# Side-chain substitutions in a nanobody against a Bacillus group-specific protein

The target was a group-specific protein from Bacillus.

Target sequence: MNNNILDIKIDEQKIEELFLEELRKRLDHIEHRKMFWDMKELCRQTCMSGNSIRENWFYDERFPKFKIDGKWYFSALEVEKFLLM

Starting nanobody, numbered sequentially: QVQLQESGGGLVQAGGSLRLSCAASAATISNYAMGWYRQAPGKERAAAAAALPNGYTVAADSVKGRFTISRDNAKNTVYLQMNSLKPEDTAVYYCAASYGGKPPYEYWGQGTQVTVSS

A model of the two together, with the target as the first chain:
């Protein structure tokens, strides 16, 4: 008798329920705003000029930014966390 | 350089509303990000809301939809409208300013107590 088969089925259902709950939380956040901005959108969303962002945020080591194929992107949620520090 | 003075705190029943004011002097706030921070007894100070110089606003998840920060650059004043208040909103509320919106905030007021009774 392989009790692992029964345990696996119970664990899979519980894991699925937890995953669906976590997925719903993340989808709610996505529906409220764009998740990622390029520099133009960062300027538009914050109403800050590119110069102001470079002078005050961009080169700060704590400012969240990442690069894909030579272009800078910014997570909207992480930028908000930076602004609330 | 900029000097900040909070007002409007007090005792309020749960579900009630309160409006905090922060008067700035010695410098205009037009180039400053303005923020409201709060510190409950035994807890670390945390941001409640912030407003960038050009009007972008952010609120912490715990107060989103209930608290609204606003600024009136002509009056050199920042406000925090707090609605649907809960006992867990009880804290000392601080106004803060950062030039160009760069954290951490450099200038702080003395704080105003908000107490929400159940």
């Amino acid at each position: 008798m392989n009790n692992n088969i029964l345990d696996i089925k119970i664990d899979e259902q519980k894991i699925e329920e937890l995953f669906l709950e976590e997925l719903r939380k993340r989808l709610d956040h996505i529906e409220h705003r764009k998740m990622f901005w390029d520099m133009k959108e960062l300027c538009r969303q914050t109403c800050m000029s590119g110069n102001s962002i470079r002078e005050n945020w961009f080169y700060d080591e704590r400012f969240p930014k990442f690069k894909i194929d030579g272009k800078w992107y910014f997570s909207a949620l992480e930028v908000e966390k930076f602004l609330l520090m | 350089q900029v000097q900040l003075q909070e007002s409007g705190g007090g005792l309020v029943q749960a579900g009630g509303s309160l409006r905090l004011s922060c008067a700035a002097s010695a410098a205009t706030i037009s180039n400053y990000a303005m923020g409201w921070y709060r510190q409950a007894p035994g807890k670390e100070r945390a941001a409640a809301a912030a407003a960038l110089p050009n009007g972008y606003t952010v609120a912490a998840d715990s107060v989103k939809g209930r608290f609204t920060i606003s600024r009136d650059n002509a009056k050199n004043t920042v406000y925090l409208q707090m609605n649907s208040l809960k006992p867990e909103d009880t804290a000392v509320y601080y106004c803060a300013a950062s030039y160009g919106g760069k954290p951490p905030y450099e200038y702080w007021g003395q704080g105003t107590q908000v107490t929400v009774s159940s």

All structures and binding effects here are computed estimates that would need confirming by experiment.

## Round 1: proline in place of Ala50, alanine in place of Val58

In the binder's CDR2, Ala50 grazed target Leu83 and Leu84, while Val58 packed against target Glu80 and Leu84. The substitutions sharply lowered predicted affinity, and the starting design remained the parent. No reliable pose emerged. Proline may have distorted the strand, but its effect could not be separated from alanine's.

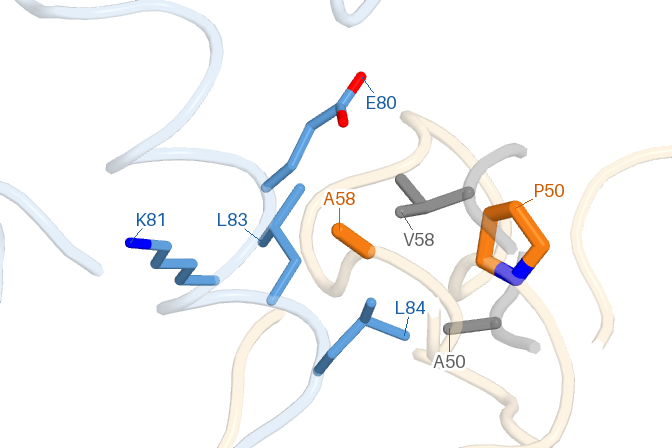
Pro50 and Ala58 overlaid on the parent's pose near target Leu83 and Leu84, with old side chains gray, new ones orange and target residues blue. Throughout, dashed lines are the polar contacts of just the one model drawn; the text counts only contacts that most of the models share.

## Round 2: lysine in place of Gly100, alanine in place of Tyr105

In CDR3, Gly100 brushed target Met48, Asn56 and Trp57, and Tyr105 brushed target Leu83 and Met85. The variant was predicted to bind more tightly and became the parent. Lys100 packed against target Met48 and Asn56 and took over Gly101's backbone hydrogen bond to target Trp57, while Ala105 made no lasting contact. Either the added packing or the removal of tyrosine could have helped.

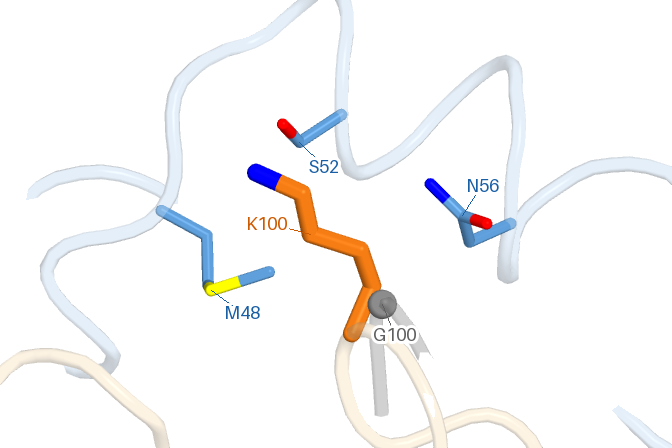
Lys100 beside target Met48 and Asn56.

## Round 3: phenylalanine in place of Asn54, glutamate in place of Gly101

Binder Asn54 lay against target Cys47 and hydrogen-bonded to its backbone; Gly101 skimmed target Trp57, Phe82 and Leu83. When introduced together, the substitutions severely impaired predicted binding and were discarded. The complex could not be placed with confidence. Phenylalanine cannot form that side-chain hydrogen bond, and glutamate may have been ill suited to nonpolar surroundings.

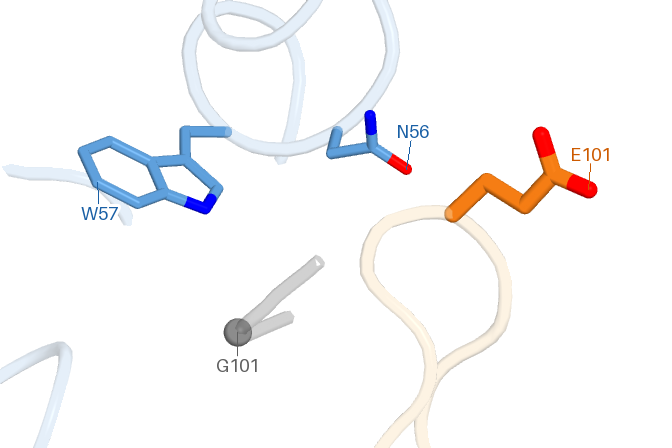
Glu101 overlaid on the parent's pose near target Asn56 and Trp57.

## Round 4: tyrosine in place of Pro53, arginine in place of Tyr56

In CDR2, Pro53 just reached target Met48. Tyr56 rested on target Gln45, Thr46 and Leu83 and hydrogen-bonded to Glu80. This binder was a far weaker predicted hit than the parent and was dropped. It had no dependable pose, perhaps because the loop lost proline's rigidity or gained a charge beside a leucine.

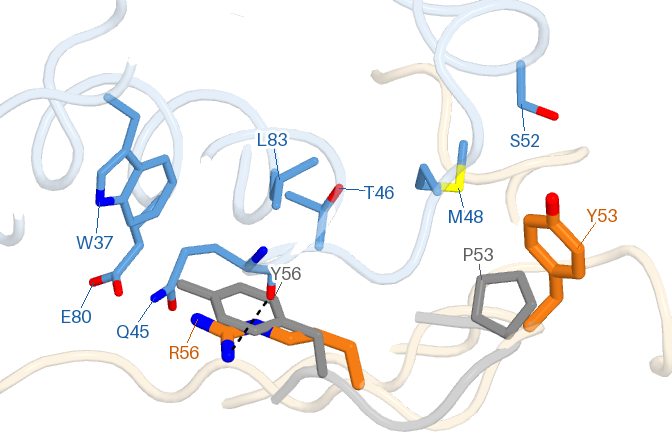
Tyr53 and Arg56 with target Thr46, Met48, Glu80 and Leu83.

## Round 5: threonine in place of Ala50, glutamine in place of Glu106

Binder Ala50 only grazed target Leu83 and Leu84, and Glu106 in CDR3 had no stable contact. The substitutions raised predicted affinity, and both were carried forward. Thr50 packed against the two leucines, plausibly filling a small gap. Gln106 stayed clear of the target, although removing a negative charge may also have mattered.

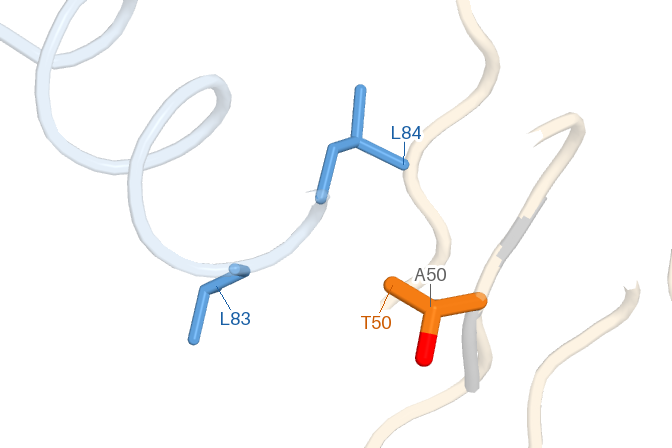
Thr50 beside target Leu83 and Leu84.

## Round 6: alanine in place of Val58, tyrosine in place of Ala105

Binder Val58 sat against target Glu80 and Leu84, whereas Ala105 had no steady partner. The variant was expected to bind much more loosely, so the parent stood. Without a credible pose, neither lost valine packing nor the restored ring could be singled out.

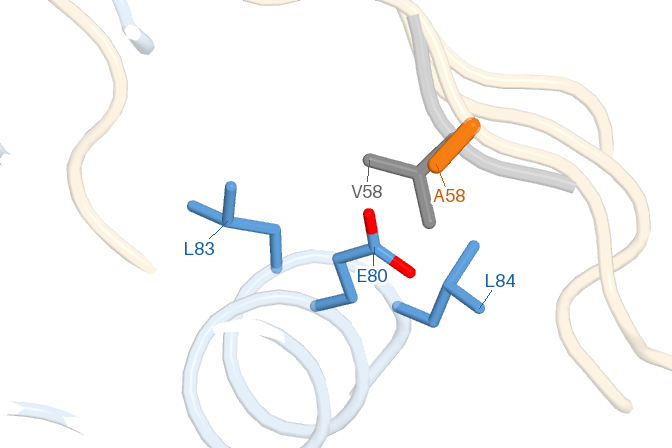
Ala58 overlaid on the parent's pose near target Glu80 and Leu84.

## Round 7: alanine in place of Val58, phenylalanine in place of Gly101

Binder Val58 packed against target Glu80 and Leu84, and Gly101 lightly touched target Trp57, Phe82 and Leu83. Introducing the pair greatly impaired predicted binding, and neither was kept. Ala58 retained both neighbors, and Phe101 packed against target Met48 and Trp57, bonding to the latter through its backbone. However, Lys100 lost its Met48 contact and Trp57 bond, and Tyr56 its bond to target Glu80. Residues 100 and 101 may have competed for one patch.

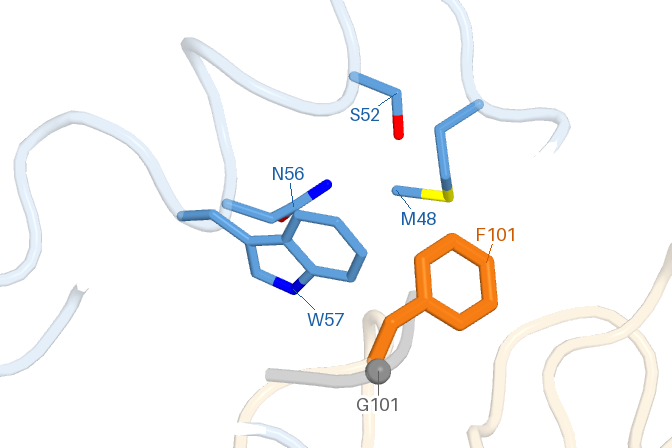
Phe101 beside target Met48 and Trp57.

## Round 8: alanine in place of Thr50, threonine in place of Val58, glycine in place of Lys100, arginine in place of Lys102

Binder Thr50 covered target Leu83 and Leu84, and Val58 met Glu80 and Leu84. Lys100 engaged target Met48, Asn56 and Trp57, while Lys102 lay on target Asn56 and formed a salt bridge with Asp60. The resulting binder was a much weaker predicted hit and was set aside. Thr58 and Arg102 gained hydrogen bonds to target Glu80 and Asn56, respectively, and Gly101 regained its Trp57 bond. These apparently did not offset the lost salt bridge and thinner packing at 50 and 100.

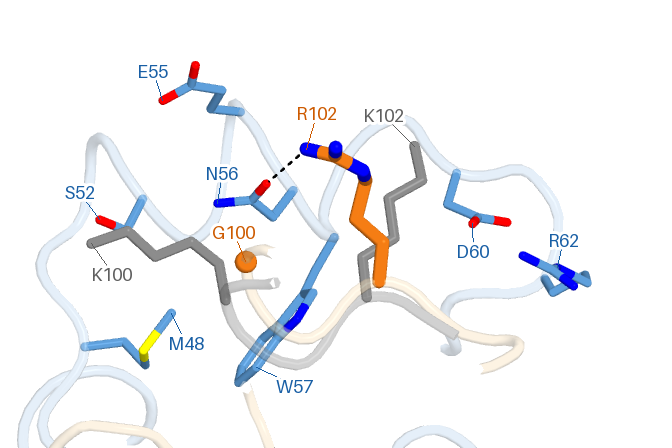
Gly100 and Arg102 near target Met48, Asn56 and Asp60.

## Round 9: leucine in place of Ala33, phenylalanine in place of Gly101

Ala33 in CDR1 had no persistent contact, and Gly101 skimmed target Trp57, Phe82 and Leu83. The substitutions left predicted affinity about unchanged, and the parent was retained. Leu33 reached target Leu83, and Thr50 bonded to that residue's backbone. Phe101 again took over Lys100's contacts with target Met48 and Trp57, so gains and losses may have cancelled.

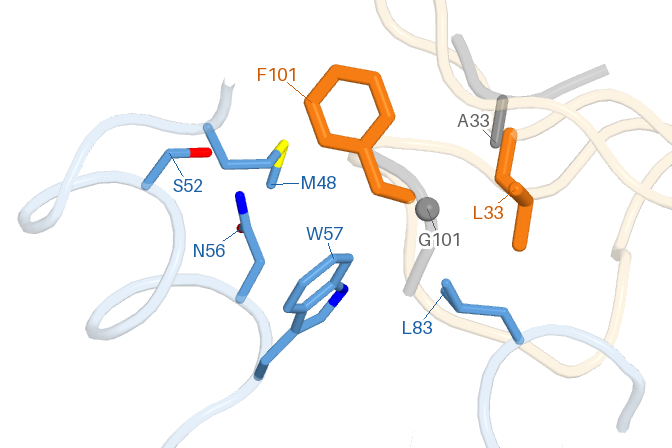
Leu33 and Phe101 with target Met48, Trp57 and Leu83.

## Round 10: leucine in place of Ala33, tyrosine in place of Ala105

Neither binder alanine touched the target consistently. The variant was predicted to bind more loosely and was not kept. Leu33 found no steady partner this time, and Tyr105 only brushed target Leu83. Despite new hydrogen bonds to or from the backbone, Thr50 lost its packing on target Leu83 and Leu84, and Lys100 on Met48, which may explain the decline.

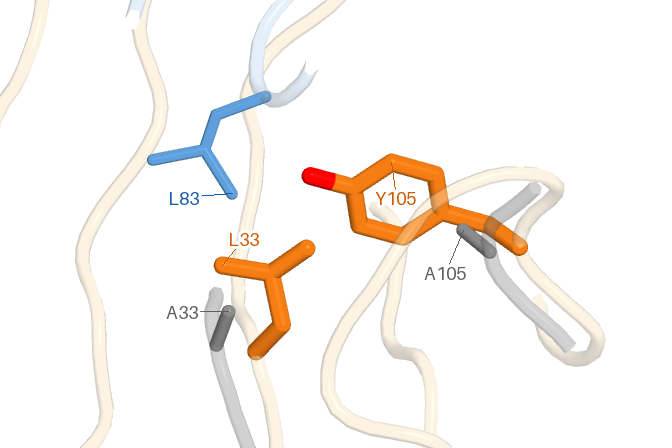
Leu33 and Tyr105 near target Leu83.

## Round 11: leucine in place of Ala33, alanine in place of Val58, glycine in place of Lys100, phenylalanine in place of Gly101

Binder Ala33 lacked a partner, Val58 met target Glu80 and Leu84, Lys100 engaged target Met48, Asn56 and Trp57, and Gly101 made only glancing contacts. Introduced together, the four substitutions improved predicted binding and defined the new parent.

Leu33 packed against target Leu83, Ala58 kept valine's neighbors, and Phe101 covered target Met48 with a backbone bond to Trp57. Thr50 traded its packing for a bond to the target's Leu83 backbone, Lys102 bonded to the Asn56 backbone, and framework Tyr37 lost its bond to target Met85. Only Ala58 and Gly100 distinguished this variant from round 9. Glycine may have made room for Phe101, and alanine at 58, previously seen only in much poorer variants, was evidently acceptable in this setting.

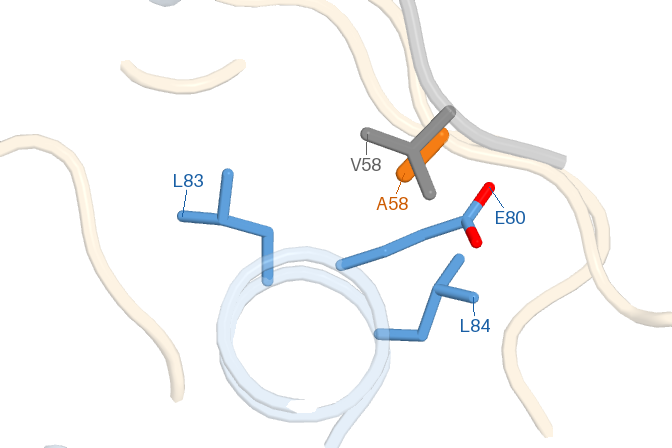
Ala58 beside target Glu80, Leu83 and Leu84.

## Round 12: tryptophan in place of Phe101, tyrosine in place of Lys102

Binder Phe101 engaged target Met48 and Trp57. Lys102 packed against target Asn56, Trp57 and Phe82, bonded to the Asn56 backbone and paired with Asp60, despite the like charge of nearby Arg62. This binder was a far weaker predicted hit and was dropped. Trp101 preserved phenylalanine's contacts, but Tyr102 lost the salt bridge, hydrogen bond and Trp57 packing. That loss was a likely cause, although tryptophan's bulk could have contributed.

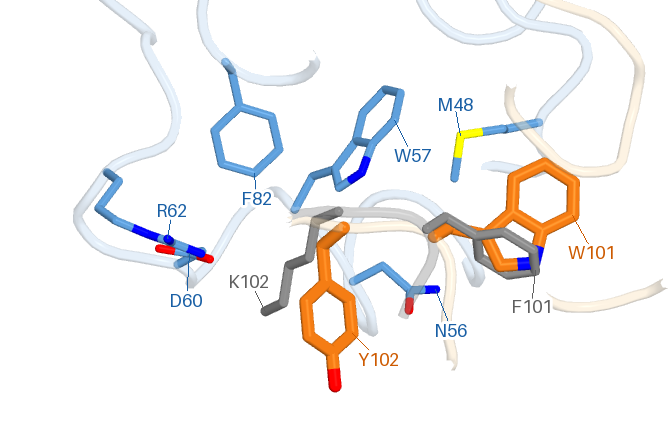
Trp101 and Tyr102 near target Met48, Asn56 and Asp60.

## Round 13: alanine in place of Thr50, phenylalanine in place of Leu52, valine in place of Tyr56, phenylalanine in place of Gly100

Binder Thr50 bonded to the target's Leu83 backbone, and Leu52 nestled among target Thr46, Met48, Trp57 and Leu83. Tyr56 lay on target Thr46 and Leu83, while Gly100 brushed Asn56 and Trp57. The substitutions lowered predicted affinity steeply and were abandoned. No convincing pose remained. Crowding at the enclosed position 52 was one possibility among several.

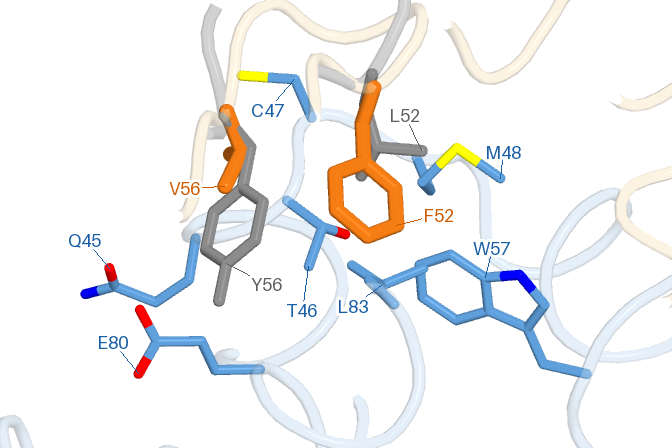
Phe52 and Val56 overlaid on the parent's pose near target Thr46, Trp57 and Leu83.

## Round 14: leucine in place of Tyr56, tyrosine in place of Phe101

Binder Tyr56 rested on target Thr46 and Leu83, and Phe101 engaged target Met48 and Trp57. The variant was predicted to bind much like the parent, which was retained. Leu56 kept both contacts and added target Trp37, while Tyr101 extended its packing to target Asn56 and Trp57. Position 56 therefore seemed not to require a ring.

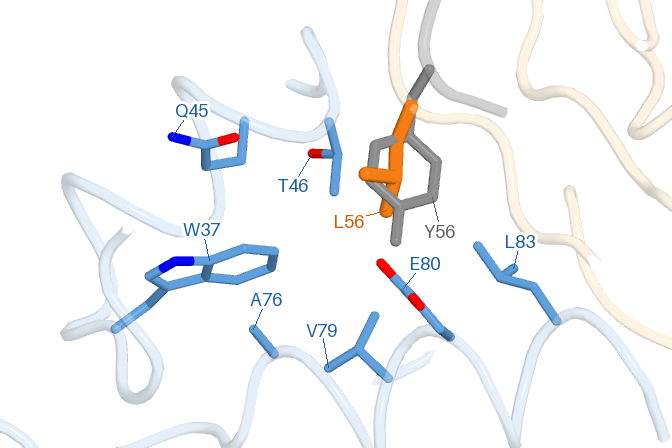
Leu56 among target Trp37, Thr46 and Leu83.

## Round 15: phenylalanine in place of Asn54, glutamate in place of Pro104

Binder Asn54 lay against target Cys47, and Pro104 in CDR3 grazed target Arg62. When introduced, the substitutions strongly impaired predicted binding and were discarded. Phe54 still met Cys47 and Glu104 formed a salt bridge with Arg62, but the pose shifted. Lys102 lost its bond to target Asn56 and its packing on Trp57, and Leu52 left target Met48. The new ion pair apparently could not compensate.

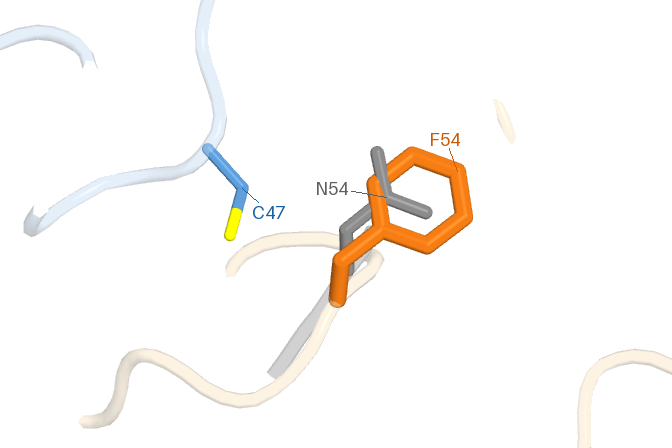
Phe54 beside target Cys47.

## Round 16: methionine in place of Tyr56, leucine in place of Ala59

In CDR2, Tyr56 packed against target Thr46 and Leu83, and Ala59 skimmed target Glu80 and Leu84. This binder was a comparable predicted hit and did not replace the parent. Met56 additionally reached target Trp37, Val79 and Glu80, and the backbone of Leu59 bonded to Glu80. Why these extra contacts brought no gain was unclear.

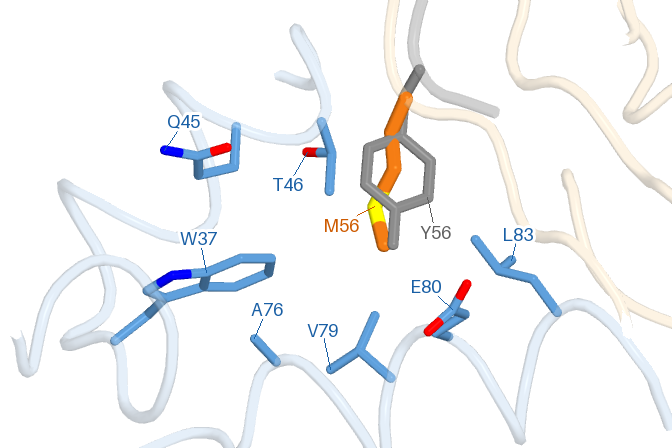
Met56 among target Trp37, Thr46, Val79 and Leu83.

## Round 17: asparagine in place of Ala58, phenylalanine in place of Ala59, tyrosine in place of Phe101, arginine in place of Pro103

Binder Ala58 and, more lightly, Ala59 touched target Glu80 and Leu84, and Phe101 engaged target Met48 and Trp57. Pro103 packed against target Phe82, Leu83 and Met85, with a backbone bond to Arg62. The substitutions greatly lowered predicted affinity, and none was kept. Asn58 moved toward target Leu83, Phe59 hardly engaged, and Arg103 exchanged packing on Met85 for a backbone bond to it. Leu33 lost target Leu83, and Leu52 lost Thr46 and Met48. Tyr101 had been tolerated in round 14, so polar groups on the nonpolar patch seemed likelier causes.

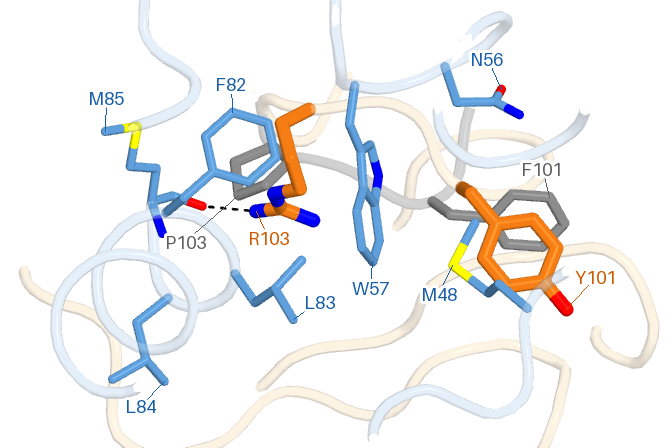
Tyr101 and Arg103 with target Met48, Trp57, Phe82 and Met85.

## Round 18: valine in place of Ala58, isoleucine in place of Ala59, glutamine in place of Lys102, phenylalanine in place of Pro103

The binder's two alanines bordered target Glu80 and Leu84, Lys102 engaged target Asn56, Trp57, Asp60 and Phe82, and Pro103 covered target Phe82, Leu83 and Met85. The variant was expected to bind far more loosely, so the parent stood. Val58 added target Leu83, Ile59 scarcely engaged, and Phe103 kept proline's contacts, but Gln102 merely brushed Asn56. The pose shifted, drawing Leu33 and Leu52 off target Leu83. Loss of the lysine anchor or of proline's rigidity could have been responsible.

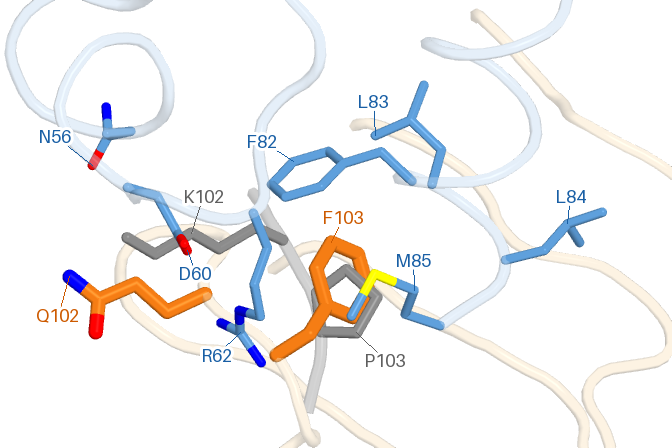
Gln102 and Phe103 near target Asn56, Asp60 and Phe82.

## Round 19: glutamate in place of Thr50, arginine in place of Tyr56

Binder Thr50 bonded to the target's Leu83 backbone, and Tyr56 lay on target Thr46 and Leu83. Introducing the substitutions severely impaired predicted binding, and they were dropped. The nanobody adopted a different pose, with Glu50 against target Lys34, Met35 and Phe36, and Arg56 against Phe36 and Phe66. The original site probably could not accommodate these charges around Leu83.

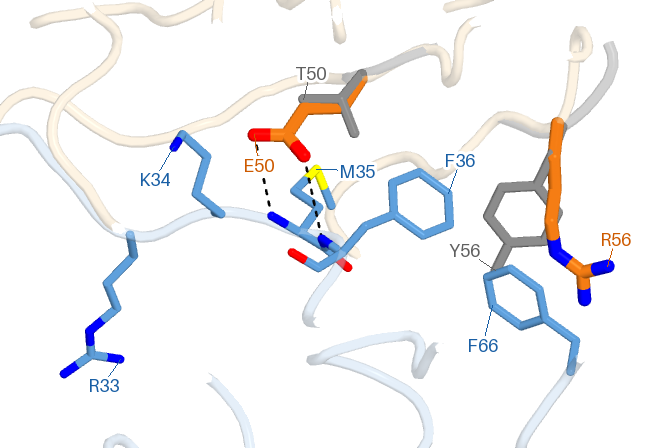
Glu50 and Arg56 in the new pose, with the parent overlaid, near target Met35, Phe36 and Phe66.

## The final design and the target's preferences

The best design came from round 11. It had a confidently modelled interface and was predicted to bind far better than the start, from which it differed by Leu33, Thr50, Ala58, Phe101, Ala105 and Gln106.

Final sequence: QVQLQESGGGLVQAGGSLRLSCAASAATISNYLMGWYRQAPGKERAAAATALPNGYTAAADSVKGRFTISRDNAKNTVYLQMNSLKPEDTAVYYCAASYGFKPPAQYWGQGTQVTVSS

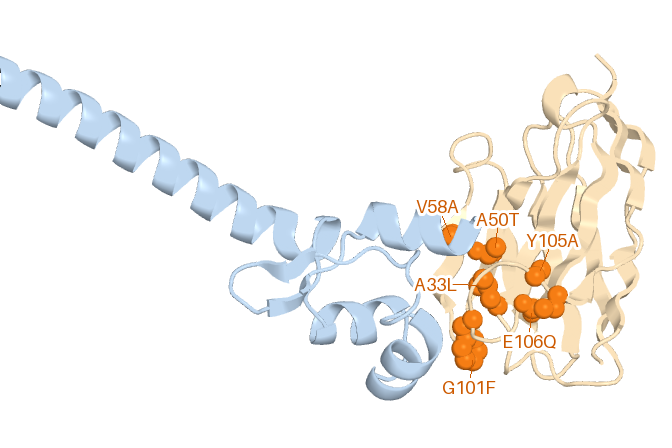
The final complex, with the target pale blue, the binder pale orange and side chains differing from the start as orange spheres.

The predictions favored nonpolar cover for target Leu83 and Leu84, supplied by binder Leu33, Ala47, Leu52, Ala58 and Pro103, with Thr50 bonding to the target backbone. Position 56 accepted tyrosine, leucine or methionine. Target Met48 and Trp57 were best served by Leu52 and an aromatic ring at 101 beside a glycine at 100. Lysine was favored at 102, where it combined packing with a salt bridge to target Asp60, and framework Lys64 paired with target Glu80.

Since substitutions always came in groups, the warnings applied to combinations. The predictions disfavored variants with charges at 50, 56 or 101, phenylalanine at 52 or 54, tyrosine restored at 105, or replacements for Lys102 or the prolines at 53, 103 and 104. New contacts generally offered little when they came at the expense of the existing nonpolar packing.